Fitting a minibinder to an acidic site on a RimI-like acetylase

Carboxylates are awkward partners at an interface. They are well hydrated, so a binder that covers them must replace the water it displaces. This site, on a ribosomal protein S18 acetylase RimI-like enzyme from Cytophagales, mixes glutamates and aspartates with small nonpolar patches, and a 68-residue helical minibinder has to accommodate both. Every structure and every effect on binding described here comes from computation, not experiment.

The target sequence: MENNLQIIEYQPLYKDDFKRINVEWIETYFKIEPHDLEQLEAPEDIINGGGQIFLAKLGDEIVGTSALIHDGDGVYELAKMGVTPKAQGLGLGKKLCVKTIEEAKVRKAKSLYLVSNRSLTPAITMYSSIGFVEVPLKSNLYERGNIKMEYPI

The starting binder: MVTPEDMARAARLIEEALDRGDPNRALEVLVEFRRRVARDPGNLPAQEVAAYLKARIRQYLKAHGLIQ

Predicted complex (target, then binder):
Amino acid sequence: MENNLQIIEYQPLYKDDFKRINVEWIETYFKIEPHDLEQLEAPEDIINGGGQIFLAKLGDEIVGTSALIHDGDGVYELAKMGVTPKAQGLGLGKKLCVKTIEEAKVRKAKSLYLVSNRSLTPAITMYSSIGFVEVPLKSNLYERGNIKMEYPI
Amino acid sequence: MVTPEDMARAARLIEEALDRGDPNRALEVLVEFRRRVARDPGNLPAQEVAAYLKARIRQYLKAHGLIQ
Repeated sequence: MENNLQIIEYQPLYKDDFKRINVEWIETYFKIEPHDLEQLEAPEDIINGGGQIFLAKLGDEIVGTSALIHDGDGVYELAKMGVTPKAQGLGLGKKLCVKTIEEAKVRKAKSLYLVSNRSLTPAITMYSSIGFVEVPLKSNLYERGNIKMEYPI
Repeated sequence: MVTPEDMARAARLIEEALDRGDPNRALEVLVEFRRRVARDPGNLPAQEVAAYLKARIRQYLKAHGLIQ
């Protein structure tokens, strides 16, 4: 069963999967925001801006995503983390998060952060277990964003 | 088809939204404009304007601490 799991880099043929998986969890718990659409409809901008998108592929199906977004000056953001309901409970979120941290290290990130919502308890617990720590959130573009965490890179 | 007038209108709406301190409205305009550009492949001027407007909004977001 685990032999069919791959963590791969984004390719254009997976653009709709990237959007679908993230819209699914965002609309389950929140509302899609303009910044979400800007990112989800132009994933090539993430790549071309010095970031990367990772996908969890189970057999022929994309079941999870994570993005490493370069904000500039060596500051990176982990964002657009999602795992489909049928693939939850397999540790895919942790694998994607660890892969994204490894990529930030390869790129010599000066800092790596994320912004999330405290109500997403499984995600916050996972980030903490991996080594992310809460830091002050000063201002934030996402209405839903109310917790900022940093990884000690 | 995306015309020069369409490009100018998108730019005007974005700058007006940023002047009001409403970057989410600016992002909405950008998303709508880029969808039109996607339906007009080969329109290089429209593509360049979309890239410029994205960069302009990003500069605003960084200057106001809304992204790092």

In the starting model, the binder's second helix lies along a helical stretch of the target that includes P34, E38 and E41. Its third helix and tail run past target D45, D71 and the loop from S139 to L141. Each design adds a mutation to the baseline, the best design so far, and is compared with it. Mutations always name binder residues.

K62R changes a third-helix lysine that hydrogen bonds to the backbone of target D71. In its presence, predicted binding appears enhanced. The arginine makes the same backbone bond, so the contacts do not explain the gain. K62R enters the baseline.

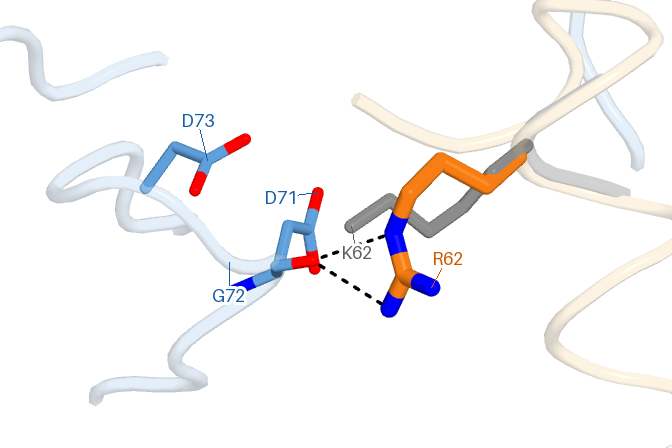
K62R beside target D71, G72 and D73, with the old side chain in gray, the new one in orange and target residues in blue. Each close-up shows one of several predicted models, with close polar atoms joined by dashes; the discussion ignores those that don't recur across predictions.

R35H replaces a second-helix arginine that forms a salt bridge with target E41 and sits near the like charge of target K19. I'd call it a heavy loser for predicted binding. Histidine touches E41 and hydrogen bonds to it, but the salt bridge is gone, and binder K54 no longer rests against target D45. A shorter, mostly neutral ring seems a poor substitute for arginine here.

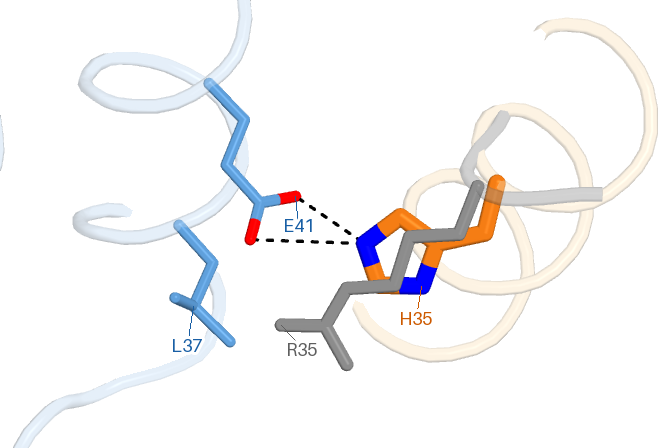
R35H with target L37 and E41.

R35K puts lysine in place of that same arginine, the partner of target E41. The prediction is that it probably impairs binding severely. Lysine keeps the charge yet finds no lasting contact. Together with the histidine result, this suggests that E41 needs the reach and broad hydrogen-bonding head of arginine. The baseline keeps R35.

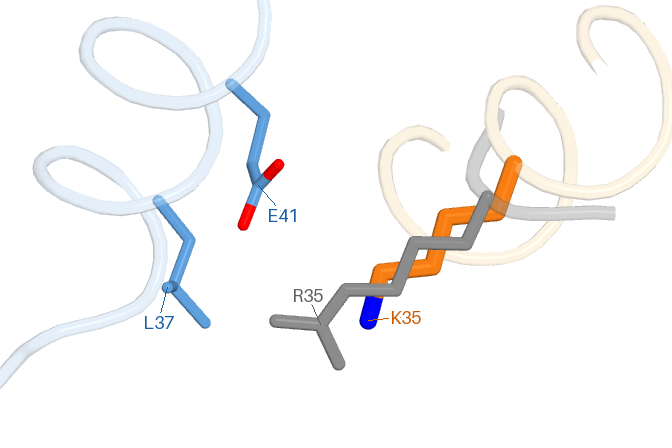
R35K with target L37 and E41.

N24E alters a second-helix asparagine that lies against target P34. The model says it greatly weakens the interface. The variant cannot be placed on the target with confidence, so its contacts are unknown. One plausible cause is the added negative charge near target E33 and E143.

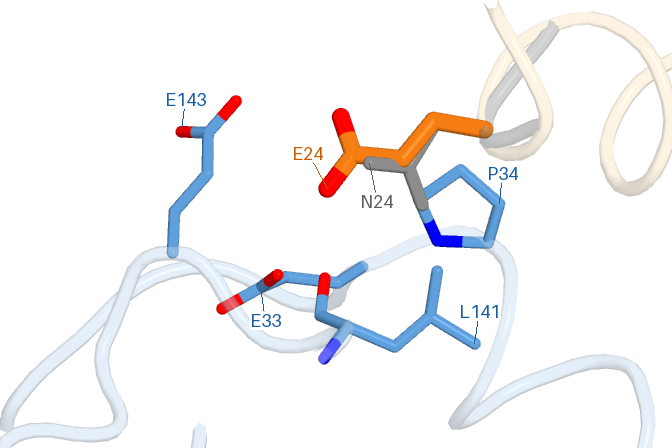
N24E, overlaid on the baseline's pose, with target E33, P34, L141 and E143.

R62H exchanges the arginine that hydrogen bonds to the backbone of target D71. With histidine there, predicted binding appears essentially unaffected. The new side chain has no persistent partner, which suggests that the backbone bond is dispensable. With no clear gain, the baseline keeps R62.

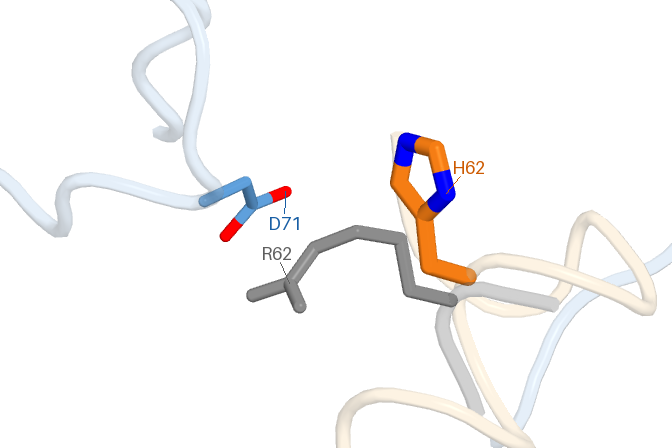
R62H with target D71.

R34K swaps a second-helix arginine that is salt-bridged to target D45. I'd count it a loser for predicted binding. Lysine pairs with target E38 as well as D45, while the backbone of binder Q68 loses a hydrogen bond to target D71. An extra salt bridge is no guarantee of a better interface, and arginine's geometry may simply suit this spot better.

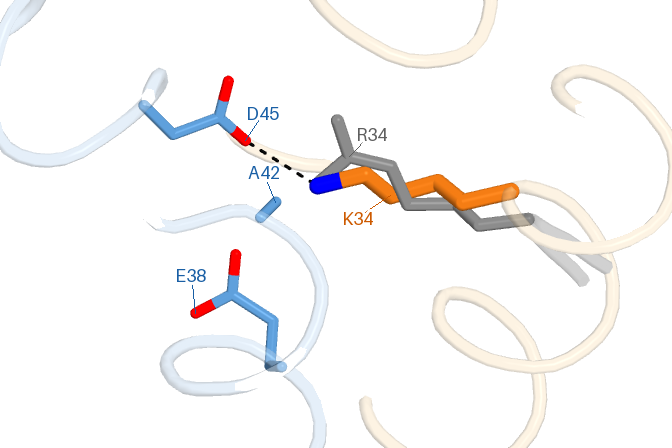
R34K with target E38, A42 and D45.

L66A trims a tail leucine that leans on target N140. Going by the prediction, it probably impairs binding. Alanine only grazes target S139, and binder Q68 loses its contact with target Y113. The larger side chain likely helps seat the tail against the target's loop. L66 stays.

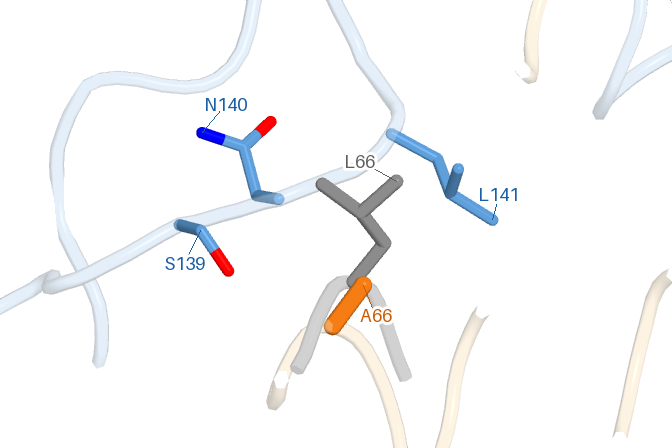
L66A with target S139, N140 and L141.

K54R changes a third-helix lysine that forms salt bridges with target E38 and D45 and rests against D45. The model says it strengthens the interface. Arginine keeps those contacts, while binder L66 gains contact with target S139 and binder R58 loses its bond to the D71 backbone. Since the partners of position 54 are unchanged, my inference is that a guanidinium spans these carboxylates more comfortably than an amine does. K54R joins K62R in the baseline.

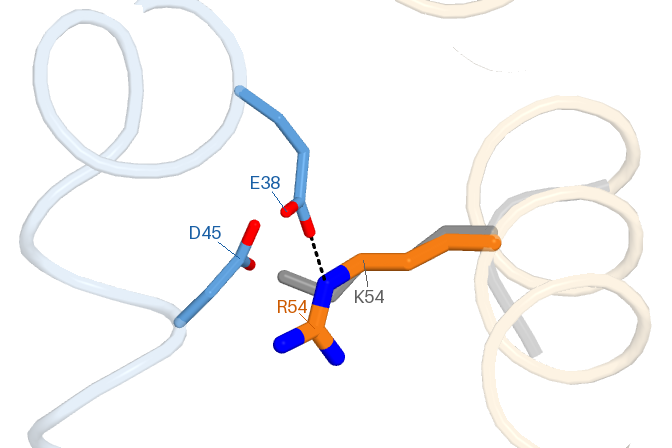
K54R with target E38 and D45.

R34D reverses the charge of the second-helix arginine that pairs with target D45. In its presence, predicted binding appears sharply diminished, and no reliable bound arrangement emerges. Aspartate would face target E38 and D45, presumably trading attraction for repulsion. That fits the milder loss with lysine, which at least retains the charge.

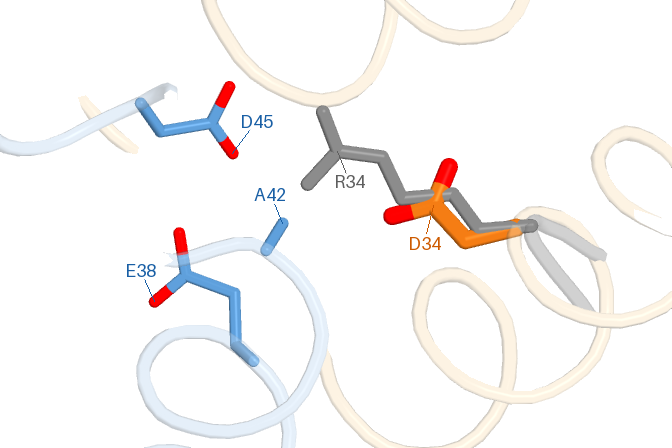
R34D, overlaid on the baseline's pose, with target E38, A42 and D45.

A38E places a glutamate on the binder's second helix, where alanine has no regular contact with the target. I'd call it neutral for predicted binding. The glutamate forms a salt bridge with target K15, while binder L66 loses touch with target S139. An ion pair at the edge of a site may earn little more than it costs in lost hydration. The mutation is not kept.

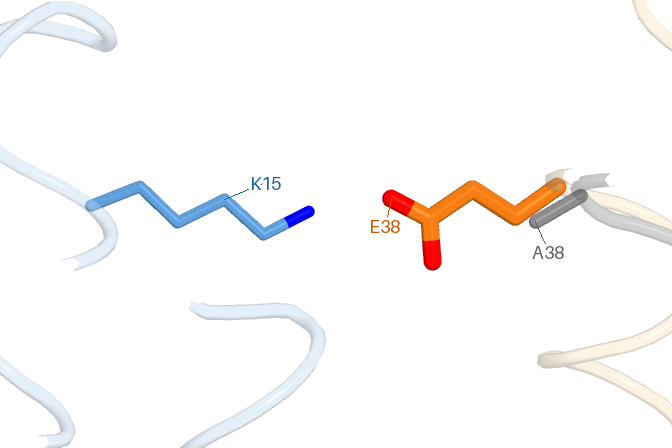
Binder mutation A38E with target K15.

R36Q removes the charge from a second-helix arginine with no consistent target partner. It probably makes no difference to predicted binding. Glutamine does not engage the target either, and although binder R35 is no longer close to target K19, no benefit follows. Positive charge seems to count where it meets a partner, and the baseline is unchanged.

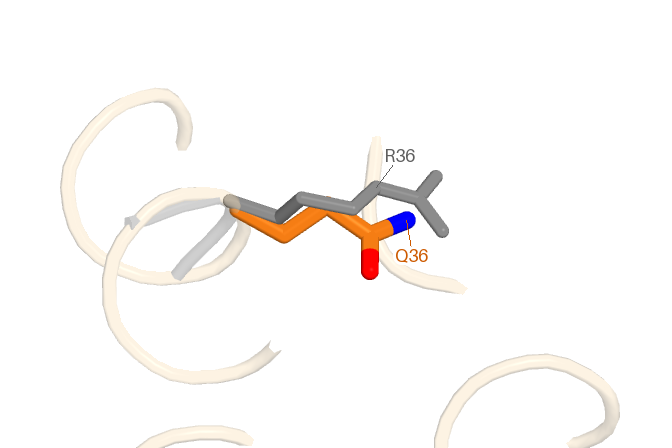
R36Q, with no target residue close enough to draw.

L27M replaces a second-helix leucine nestled among target P34, H35, E38 and L141. The model says it weakens the interface. Methionine retains the helical neighbors but loses L141, and binder N24 slips off target P34. Branched leucine apparently fills the space between the target's helix and loop better than a slender, flexible chain.

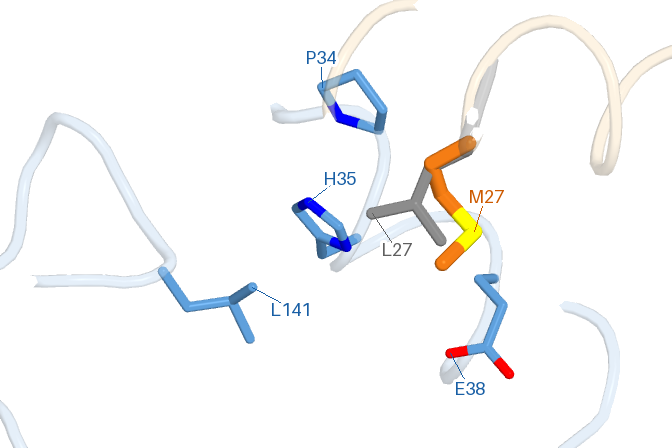
L27M with target P34, H35, E38 and L141.

L27D puts a carboxylate in place of the same leucine, amid target P34, H35, E38 and L141. With it, predicted binding appears greatly diminished, and the model settles on no trustworthy placement. Aspartate would give up nonpolar contact and bring a poorly solvated charge close to target E38. Both substitutions point to a need for a well-shaped hydrophobic group, and L27 stays.

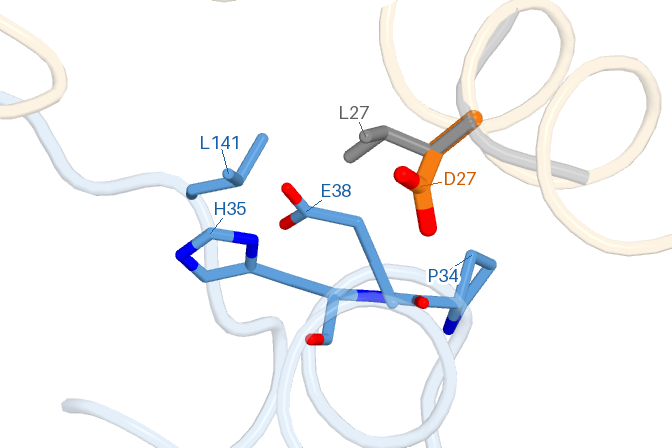
L27D, overlaid on the baseline's pose, with target P34, H35, E38 and L141.

Q59R adds a positive charge on the third helix, where glutamine makes no sustained target contact. I'd rate it neutral for predicted binding. The arginine finds no partner either, and binder R62 lets go of the target D71 backbone. Adding charge near an acidic surface seems insufficient by itself, and the mutation is set aside.

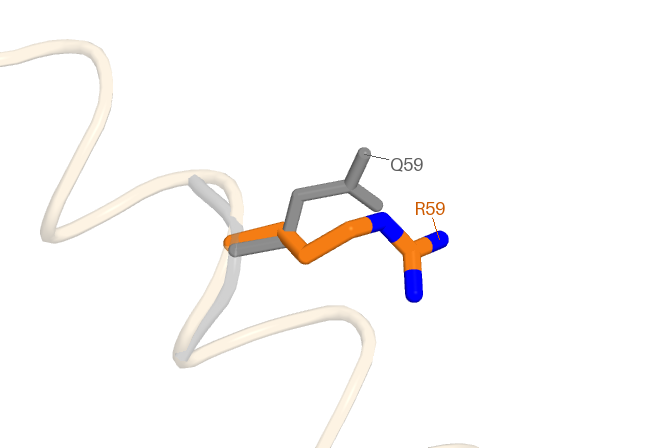
Q59R, with no target residue close enough to draw.

L66F enlarges the tail leucine, which in the current baseline touches target S139, N140 and L141. In the prediction, it probably makes no difference to binding. Phenylalanine covers the same residues, the backbone of binder H64 gains a hydrogen bond to S139, and binder I67 meets target D71. Read alongside alanine, this suggests that the position needs bulk but gains nothing from a ring. The baseline keeps leucine.

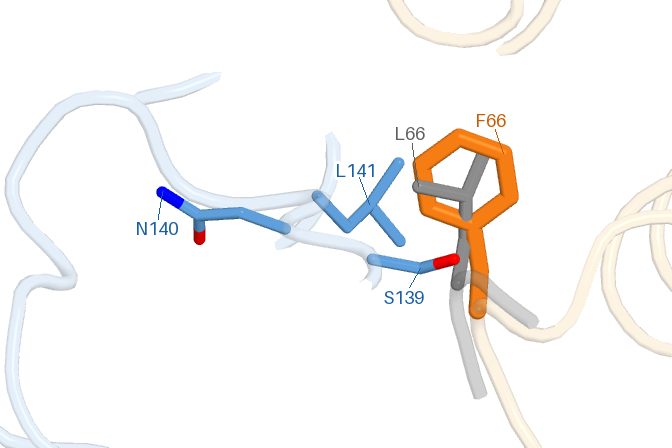
L66F with target S139, N140 and L141.

R62N shortens and neutralizes the arginine that hydrogen bonds to the backbone of target D71. The model says it strengthens the interface. Asparagine only brushes D71. Elsewhere, the backbone of binder Q68 gains a hydrogen bond to target Y113 as Q68 leaves target V75, and binder R35 is no longer near target K19. The tail may settle better, but the contacts at position 62 do not explain how lysine, arginine, histidine and asparagine compare. R62N is carried forward.

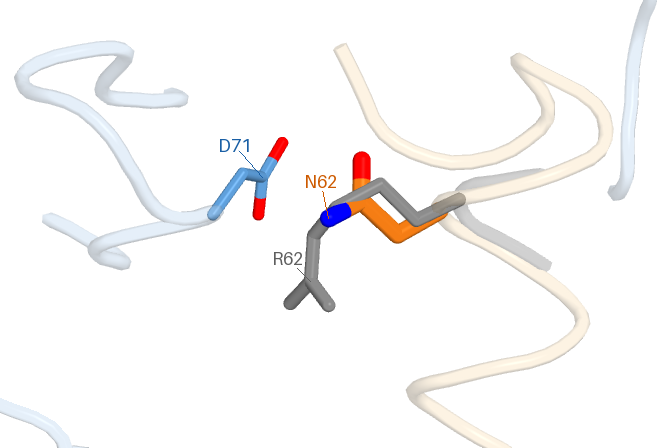
R62N with target D71.

The best design overall is therefore K54R+K62N relative to the start, with position 62 reached by way of arginine. Its predicted binding is far better than that of the starting binder, and its interface is modelled with confidence.

The final binder: MVTPEDMARAARLIEEALDRGDPNRALEVLVEFRRRVARDPGNLPAQEVAAYLRARIRQYLNAHGLIQ

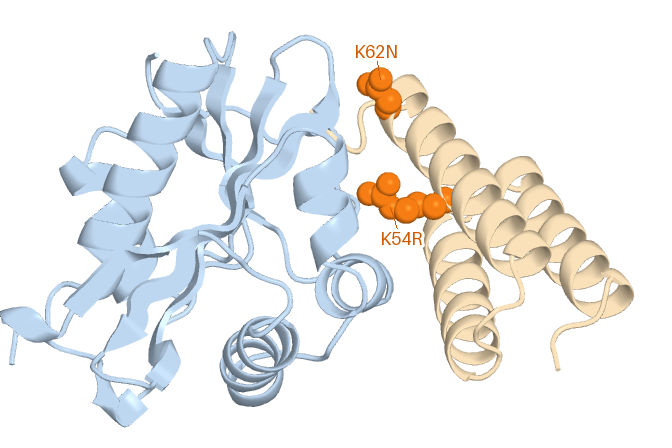
The whole final complex, with the target in pale blue, the binder in pale orange and side chains that differ from the start as orange spheres.

For this target, the predictions favor arginines that meet its carboxylates directly: binder R34 with target D45, R35 with E41, and R54 with E38 and D45. Lysine does less well at each position. They also favor leucine at binder position 27, between target P34 and L141, the neutral N24 beside it, and a large hydrophobic side chain, leucine or phenylalanine, at 66. Asparagine is favored at 62, where a hydrogen bond to the target appears unnecessary.

Other binder residues support the final model, though their preferences are untested. P23 and L61 touch target L141, E28 touches P34, V31 lies against L37 and E38, R58 pairs with D71, I67 rests on D71, and the Q68 backbone hydrogen bonds to D71, Y113 and K148.

The predictions argue against acidic side chains at binder positions 24, 27 and 34, methionine at 27, histidine at 35 and alanine at 66. The charge changes tried at 36, 38 and 59 offer little. What the models favor is a snug nonpolar patch flanked by arginines, each within reach of an acidic partner.